The starting design was a 93-residue minibinder set against a two-component system response regulator from Rhodobacterales, whose sequence here may be a single domain of the protein. All structures and outcomes described are computational predictions, and none comes from an assay.

Target: MGHDSFTPPAQQPRAGAPRAAGQGGGRRVLVVEDEPGIAEALRYILQRDDWLVSILDRGDLVVEAMVAQPPDLVILDINLPGLSGLEVLRILRGTKGLEALPVLLLTARGQDAARQLALDYGASEFMGKPFANKALVETVRRLATV

Starting binder: MFERFKGFNLDKKQKEILEKMAYFASLFIEGKADEKVIKEFIKLLKKNPELGSKMRLLYAAAGLQEWQESGGPKNKENLMKMFKLISKYVKKR

The binder's helix 3 lay across a largely hydrophobic patch formed by two target helices and nearby loops. From that helix, Leu57 reached the target's Asp60, Val63, Leu83, Val88 and Ile91, while Arg56 formed a salt bridge with target Glu64. The binder's Leu64 and Trp67, along with Lys76, Leu79, Met80 and Phe83 from helix 4, gathered around target Val67. In an early binder loop, Phe8 rested against target Arg90 and Ile91, and the Gly7 backbone hydrogen-bonded to Arg90. Every edit below was made in the binder and judged against the current lead, the best design up to that point.

## Trial 1: Ala61→Met

With Ala61→Met built into the binder, the target was predicted to find it a far looser partner. Ala61, on helix 3, had sat against target Thr95, and the variant could not be placed with confidence. Methionine is much longer than alanine and probably lacked room where the helix came so close to the target. The starting design remained the current lead.

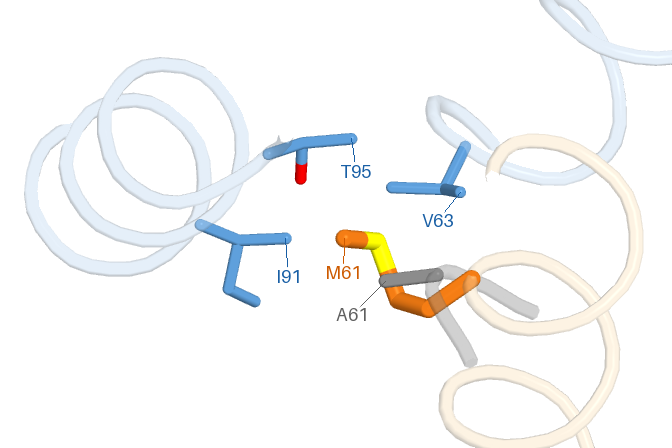
Ala61→Met near target Val63, Ile91 and Thr95, with the old side chain in gray, the new one in orange and target residues in blue. These views use one predicted model apiece and draw its polar contacts as dashes; the description keeps to bonds found in a majority of the models.

## Trial 2: Phe5→Ser

Phe5→Ser sharply weakened predicted binding. Phe5, in the early loop, had only grazed target Gly94 and Thr95, yet with serine no reliable binding arrangement emerged. Such light contact hardly explains the loss, though the large hydrophobic ring may have helped organize the loop. The edit was dropped.

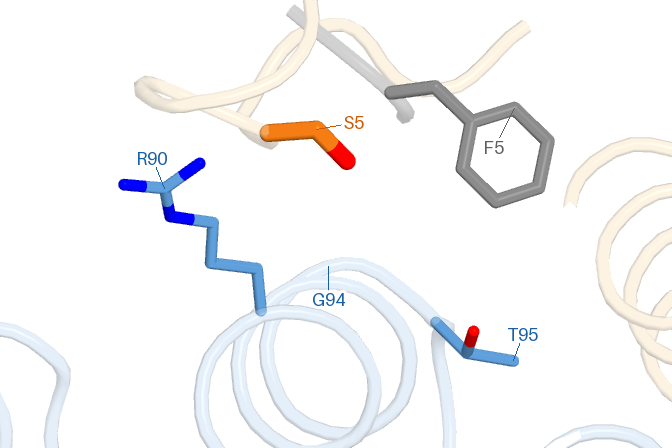
Phe5→Ser beside target Arg90, Gly94 and Thr95.

## Trial 3: Ser53→Pro

For Ser53→Pro, the computed verdict on binding was favorable. Ser53, on helix 3, had touched target Asp60 and Leu83, and proline kept both neighbors while adding Gly82. Its compact, nonpolar ring plausibly fitted this loop surface better, and its restricted backbone may have steadied the helix's early portion. This variant became the current lead.

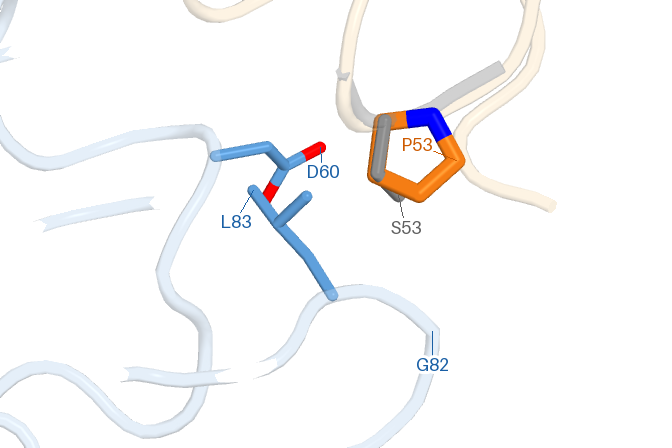
Ser53→Pro with target Asp60, Gly82 and Leu83.

## Trial 4: Asn78→Glu

After Asn78→Glu, the binder was expected to bind far more loosely. Asn78, on helix 4, had no lasting contact with the target, and the variant's placement was uncertain. The contacts do not explain this result, although a new negative charge could have disturbed the binder itself. Asn78 was kept.

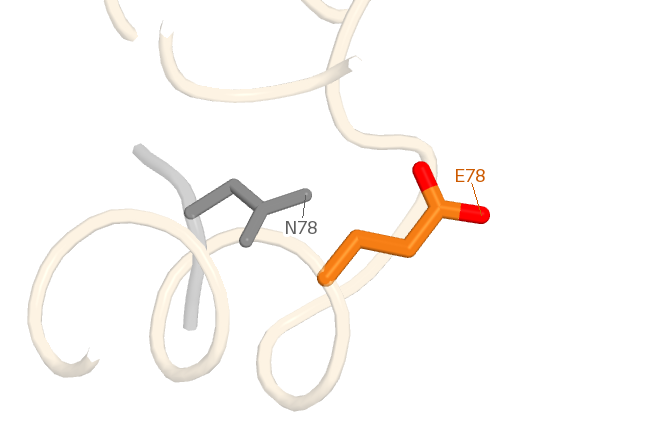
Asn78→Glu, with the variant laid onto the earlier design's pose and no target residue close enough to be drawn.

## Trial 5: Lys76→Arg

Given Lys76→Arg, the target was predicted to find the binder an essentially unchanged partner. Lys76, on helix 4, had leaned on target Val67 and Ala68 and hydrogen-bonded to their backbones. Arginine preserved those bonds but no longer packed against Ala68. Both side chains are long, positive hydrogen-bond donors, which may explain the even exchange. The current lead retained lysine.

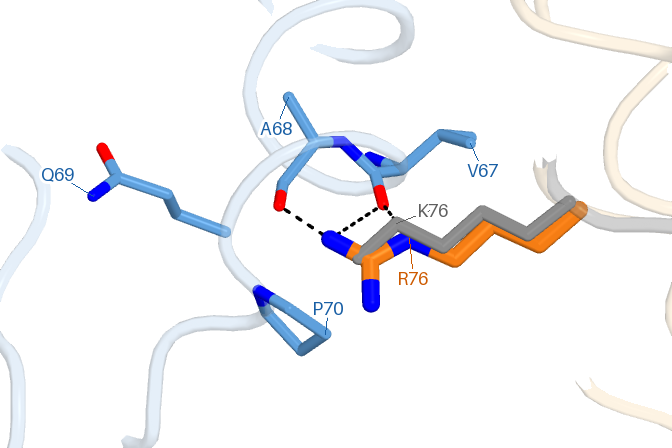
Lys76→Arg near target Val67, Ala68, Gln69 and Pro70.

## Trial 6: Leu79→Gly

Leu79→Gly greatly reduced the modelled strength of binding. Leu79 had helped enclose target Val67, whereas glycine made no steady contact. The binder's Lys76 also lost its packing against Val67 and its hydrogen bonds to the Val67 and Ala68 backbones, while binder Phe83 gained contact with target Val63. Glycine probably left a hydrophobic gap and loosened helix 4. The edit was set aside.

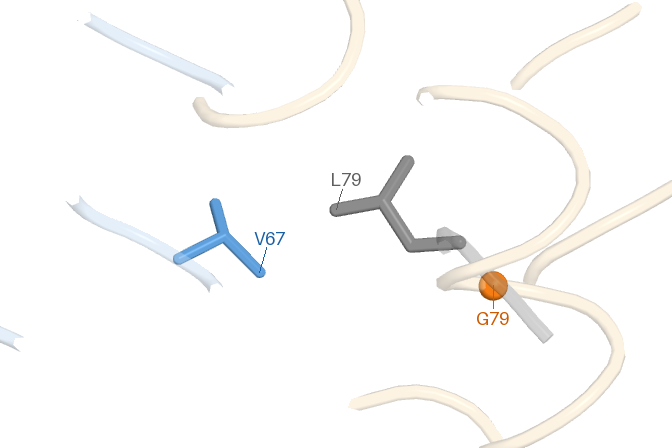
Leu79→Gly beside target Val67.

## Trial 7: Leu58→Phe and Ala61→Pro

Taken together, Leu58→Phe and Ala61→Pro drew a strongly unfavorable binding prediction. Leu58 had rested on target Ile91, and Ala61 had lightly brushed Val63, Ile91 and Thr95 in the current lead. The variant had no dependable position on the target. Phenylalanine could have crowded Ile91, and proline in mid-helix, lacking a backbone NH, could have distorted helix 3. Their effects could not be separated, and neither was kept.

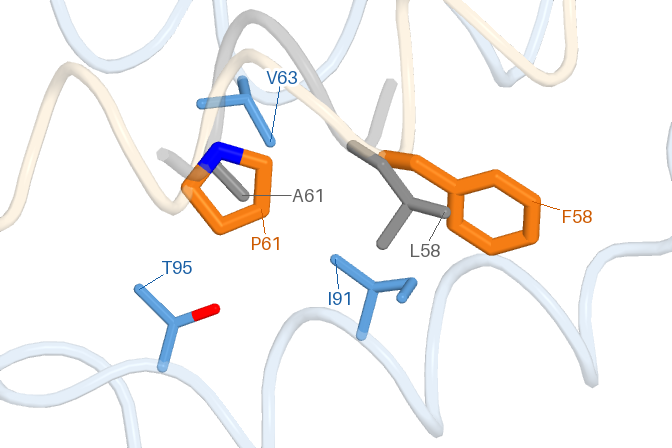
Leu58→Phe and Ala61→Pro with target Val63, Ile91 and Thr95.

## Trial 8: Ala60→Leu and Lys76→Val

After Ala60→Leu and Lys76→Val, the binder likely bound much more loosely, according to the prediction. Ala60 had fitted against target Val63, and Lys76 had hydrogen-bonded to the backbone of target Val67 and Ala68. No convincing complex was found for the variant. Leucine may have been too bulky, and valine's side chain cannot donate hydrogen bonds, so either edit or both could have been responsible. The current lead stood.

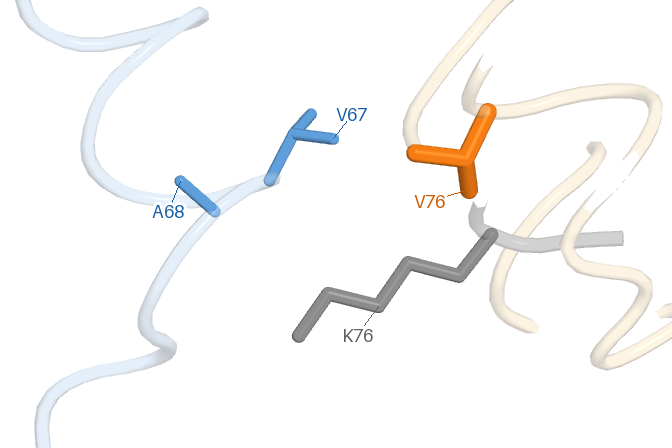
Lys76→Val near target Val67 and Ala68.

## Trial 9: Phe5→Val

With Phe5→Val in place, the target was expected to find the binder a looser partner. Phe5 had skimmed target Ile91, Gly94 and Thr95, but valine held no steady contact, and the loop's interactions shifted. The binder's Gly7 and Phe8 let go of target Arg90, Phe8 picked up Leu83 and Glu87, and the Asn9 backbone hydrogen-bonded to Glu87. Binder Pro53 also lost target Leu83.

Valine cost less than serine had, suggesting that both hydrophobicity and size helped position this loop. Phe5 stayed.

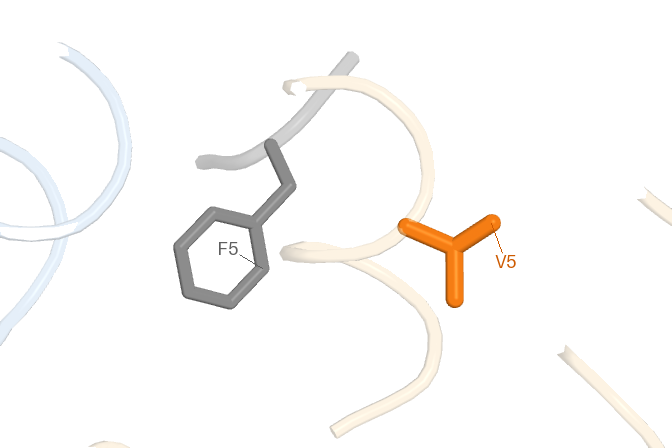
Phe5→Val, with the old binder laid onto the new pose and no target residue close enough to be drawn.

## Trial 10: Pro53→Val

Pro53→Val weakened computed binding by a wide margin. Proline had touched target Asp60, Gly82 and Leu83, of which valine kept only Asp60. Farther away, the binder's Gln68 lost a hydrogen bond to the backbone of target Lys96. Since valine is also nonpolar, proline's advantage over both it and serine probably came from ring shape or backbone restraint. Proline was retained.

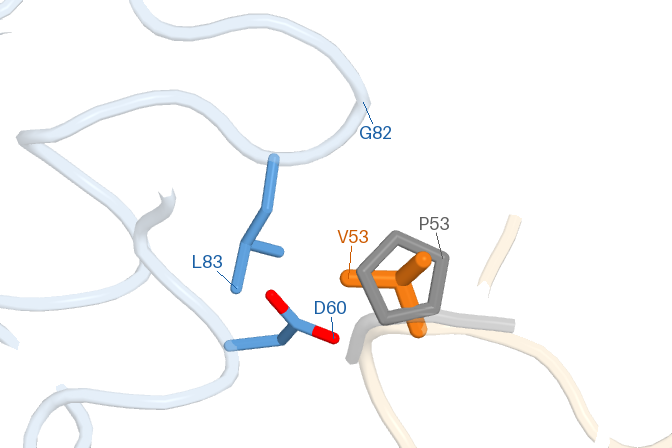
Pro53→Val with target Asp60, Gly82 and Leu83.

## Trial 11: Phe83→Pro

The predicted verdict on Phe83→Pro was heavily unfavorable. Phe83 had lain against target Glu64 and Val67, and the proline variant could not be reliably positioned. The edit removed a broad hydrophobic surface and put a helix-breaking residue inside helix 4, either of which could have mattered. It was not carried forward.

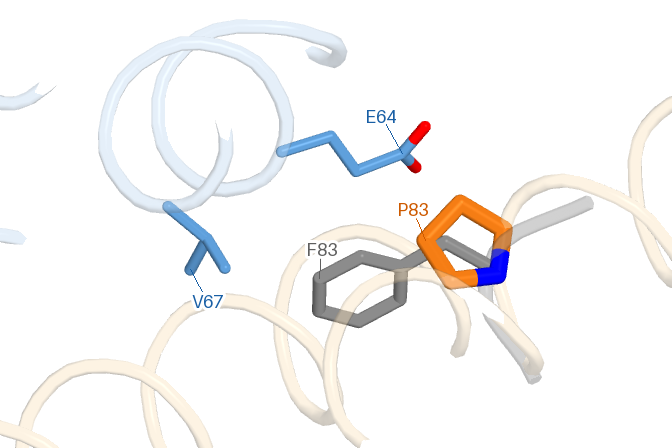
Phe83→Pro near target Glu64 and Val67, with the variant laid onto the earlier design's pose.

## Trial 12: Phe8→Met

After Phe8→Met, the binder was expected to bind about as before. Methionine took over phenylalanine's contacts with target Arg90 and Ile91, although binder Gln68 lost its hydrogen bond to the target's Lys96 backbone. A flexible hydrophobic chain apparently covered this spot about as well as an aromatic ring. With no clear gain, the current lead kept Phe8.

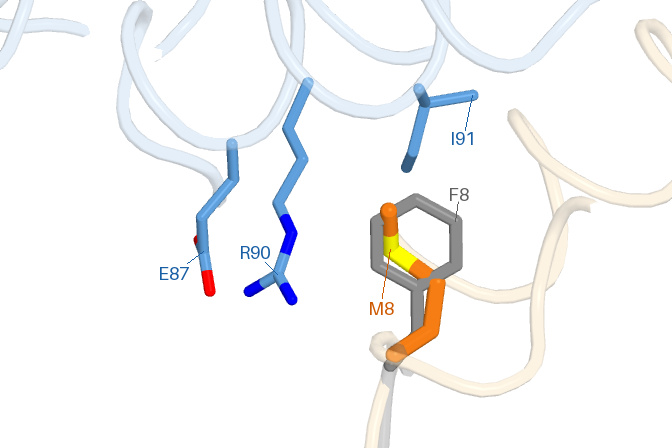
Phe8→Met beside target Glu87, Arg90 and Ile91.

## Trial 13: Leu64→Tyr

Once Leu64→Tyr was introduced, the target was predicted to find the binder a tighter partner. In the current lead, Leu64 had contacted target Val63, Val67, Thr95 and Leu98. Tyrosine kept all of these and extended to Gly97. The binder's Glu69 also came against target Lys96, while Gln68 gave up its hydrogen bond to that residue's backbone.

The larger ring probably filled the space between the target's helix and loop more completely. This variant, carrying Pro53 and Tyr64, became the current lead.

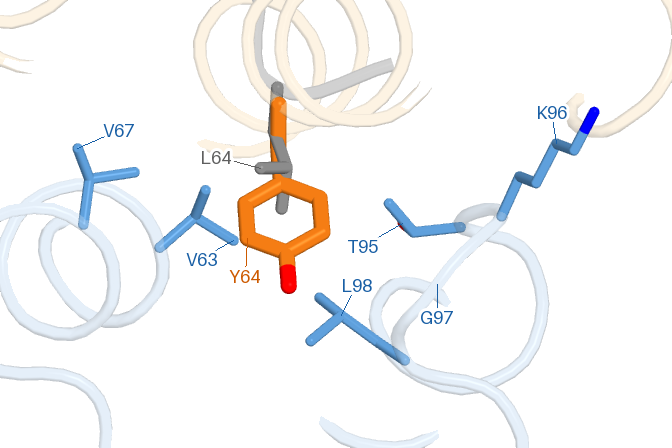
Leu64→Tyr among target Val63, Val67, Thr95, Lys96, Gly97 and Leu98.

## Trial 14: Ser70→Ala and Lys76→Arg

Ser70→Ala and Lys76→Arg together improved predicted binding. Neither serine nor alanine at binder position 70 touched the target steadily. Lys76 had lain against target Val67 and Ala68, hydrogen-bonding to the Ala68 backbone, whereas arginine bonded to the Val67 backbone and reached Pro70. Binder Arg56 also gained contact with target Asp60.

Alanine favors helices and may have stabilized helix 3, while arginine may have fitted the edge of the site better. Lys76→Arg alone had been neutral, but in a design without Tyr64, so neither edit could be given the credit. Both entered the current lead.

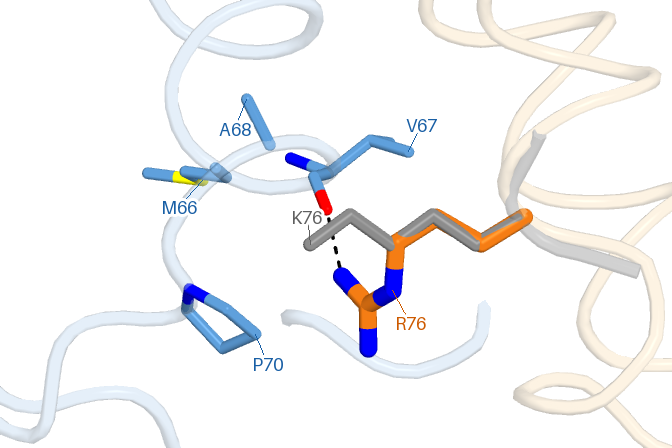
Lys76→Arg near target Met66, Val67, Ala68 and Pro70.

## Trial 15: Lys54→Tyr

For Lys54→Tyr, the modelled binding verdict was strongly unfavorable. Lys54, on helix 3, had been in faint contact with target Leu83, Glu87 and Ile91. Tyrosine settled against Leu83 and Glu87 and hydrogen-bonded to the latter. The backbone hydrogen bond to target Arg90 passed from binder Gly7 to Lys6, while binder Phe8 and Arg56 gained target Glu87 and Leu61, respectively.

However, binder Pro53 lost target Gly82, and Tyr64 lost Thr95. The bulky ring may have shifted helix 3, and removing a positive charge near Glu87 may also have hurt. The edit was discarded despite its new contacts.

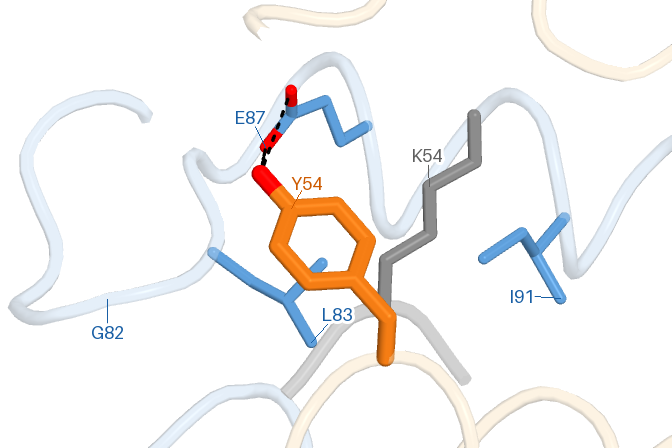
Lys54→Tyr with target Gly82, Leu83, Glu87 and Ile91.

## Trial 16: Phe83→Lys

After Phe83→Lys, the binder was predicted to hold far more loosely. Lysine stayed against target Glu64 but lost phenylalanine's contact with Val67. Binder Arg76 and Met80 also parted from target Pro70 and Ala68, respectively, and Gln65 lost its hydrogen bond to the target's Lys96 backbone. A new salt bridge from binder Arg56 to target Asp60 did not compensate. As with proline, the loss of hydrophobic cover over Val67 was a plausible cause. Phe83 was kept.

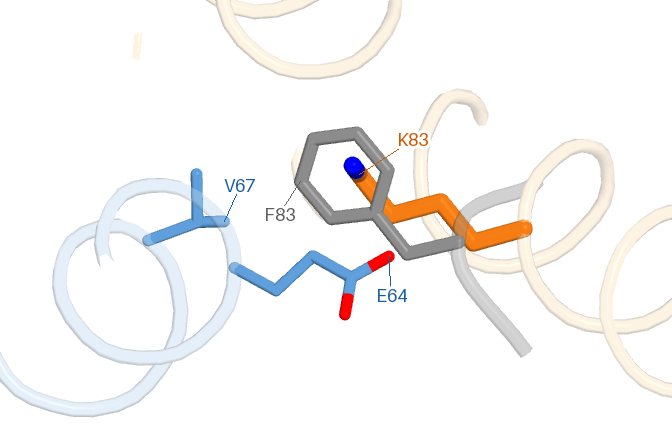
Phe83→Lys beside target Glu64 and Val67.

## The final design and the target's preferences

The best design came from trial 14 and combined Ser53→Pro, Leu64→Tyr, Ser70→Ala and Lys76→Arg. It was predicted to bind far better than the starting design, with a confidently modelled interface.

Final binder: MFERFKGFNLDKKQKEILEKMAYFASLFIEGKADEKVIKEFIKLLKKNPELGPKMRLLYAAAGYQEWQEAGGPKNRENLMKMFKLISKYVKKR

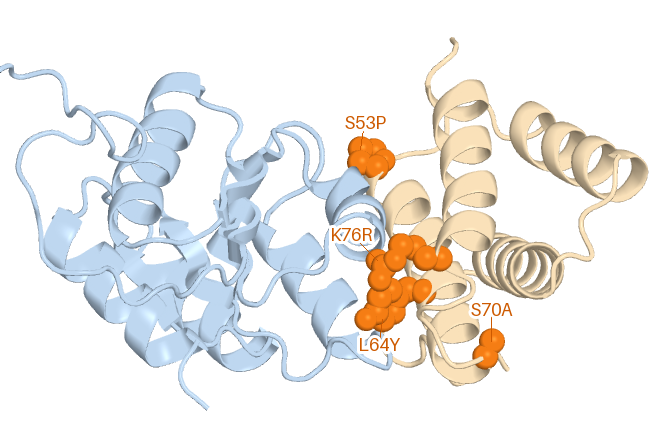
The whole final complex, with the target in pale blue, the binder in pale orange and side chains that differ from the start as orange spheres.

The predictions favored a close hydrophobic fit over the target's Val63, Val67, Leu83 and Ile91. On the binder, this meant proline at 53, a tyrosine at 64 that reached the target's loop, and large nonpolar residues at 79 and 83 around Val67. Leu57, Trp67, Met80 and the Arg56 salt bridge to target Glu64 also carried the interface, though they were never edited. At the edges, the predictions favored phenylalanine at binder position 5, accepted phenylalanine or methionine at 8, and allowed lysine or arginine at 76 to hydrogen-bond with the target backbone.

They argued against a long side chain at binder position 61 and, less certainly because the edits were paired, extra bulk at 58 or 60. Also to be avoided were tyrosine at 54, glutamate at 78, and glycine at 79 or proline or lysine at 83, which stripped hydrophobic cover from the target's Val67.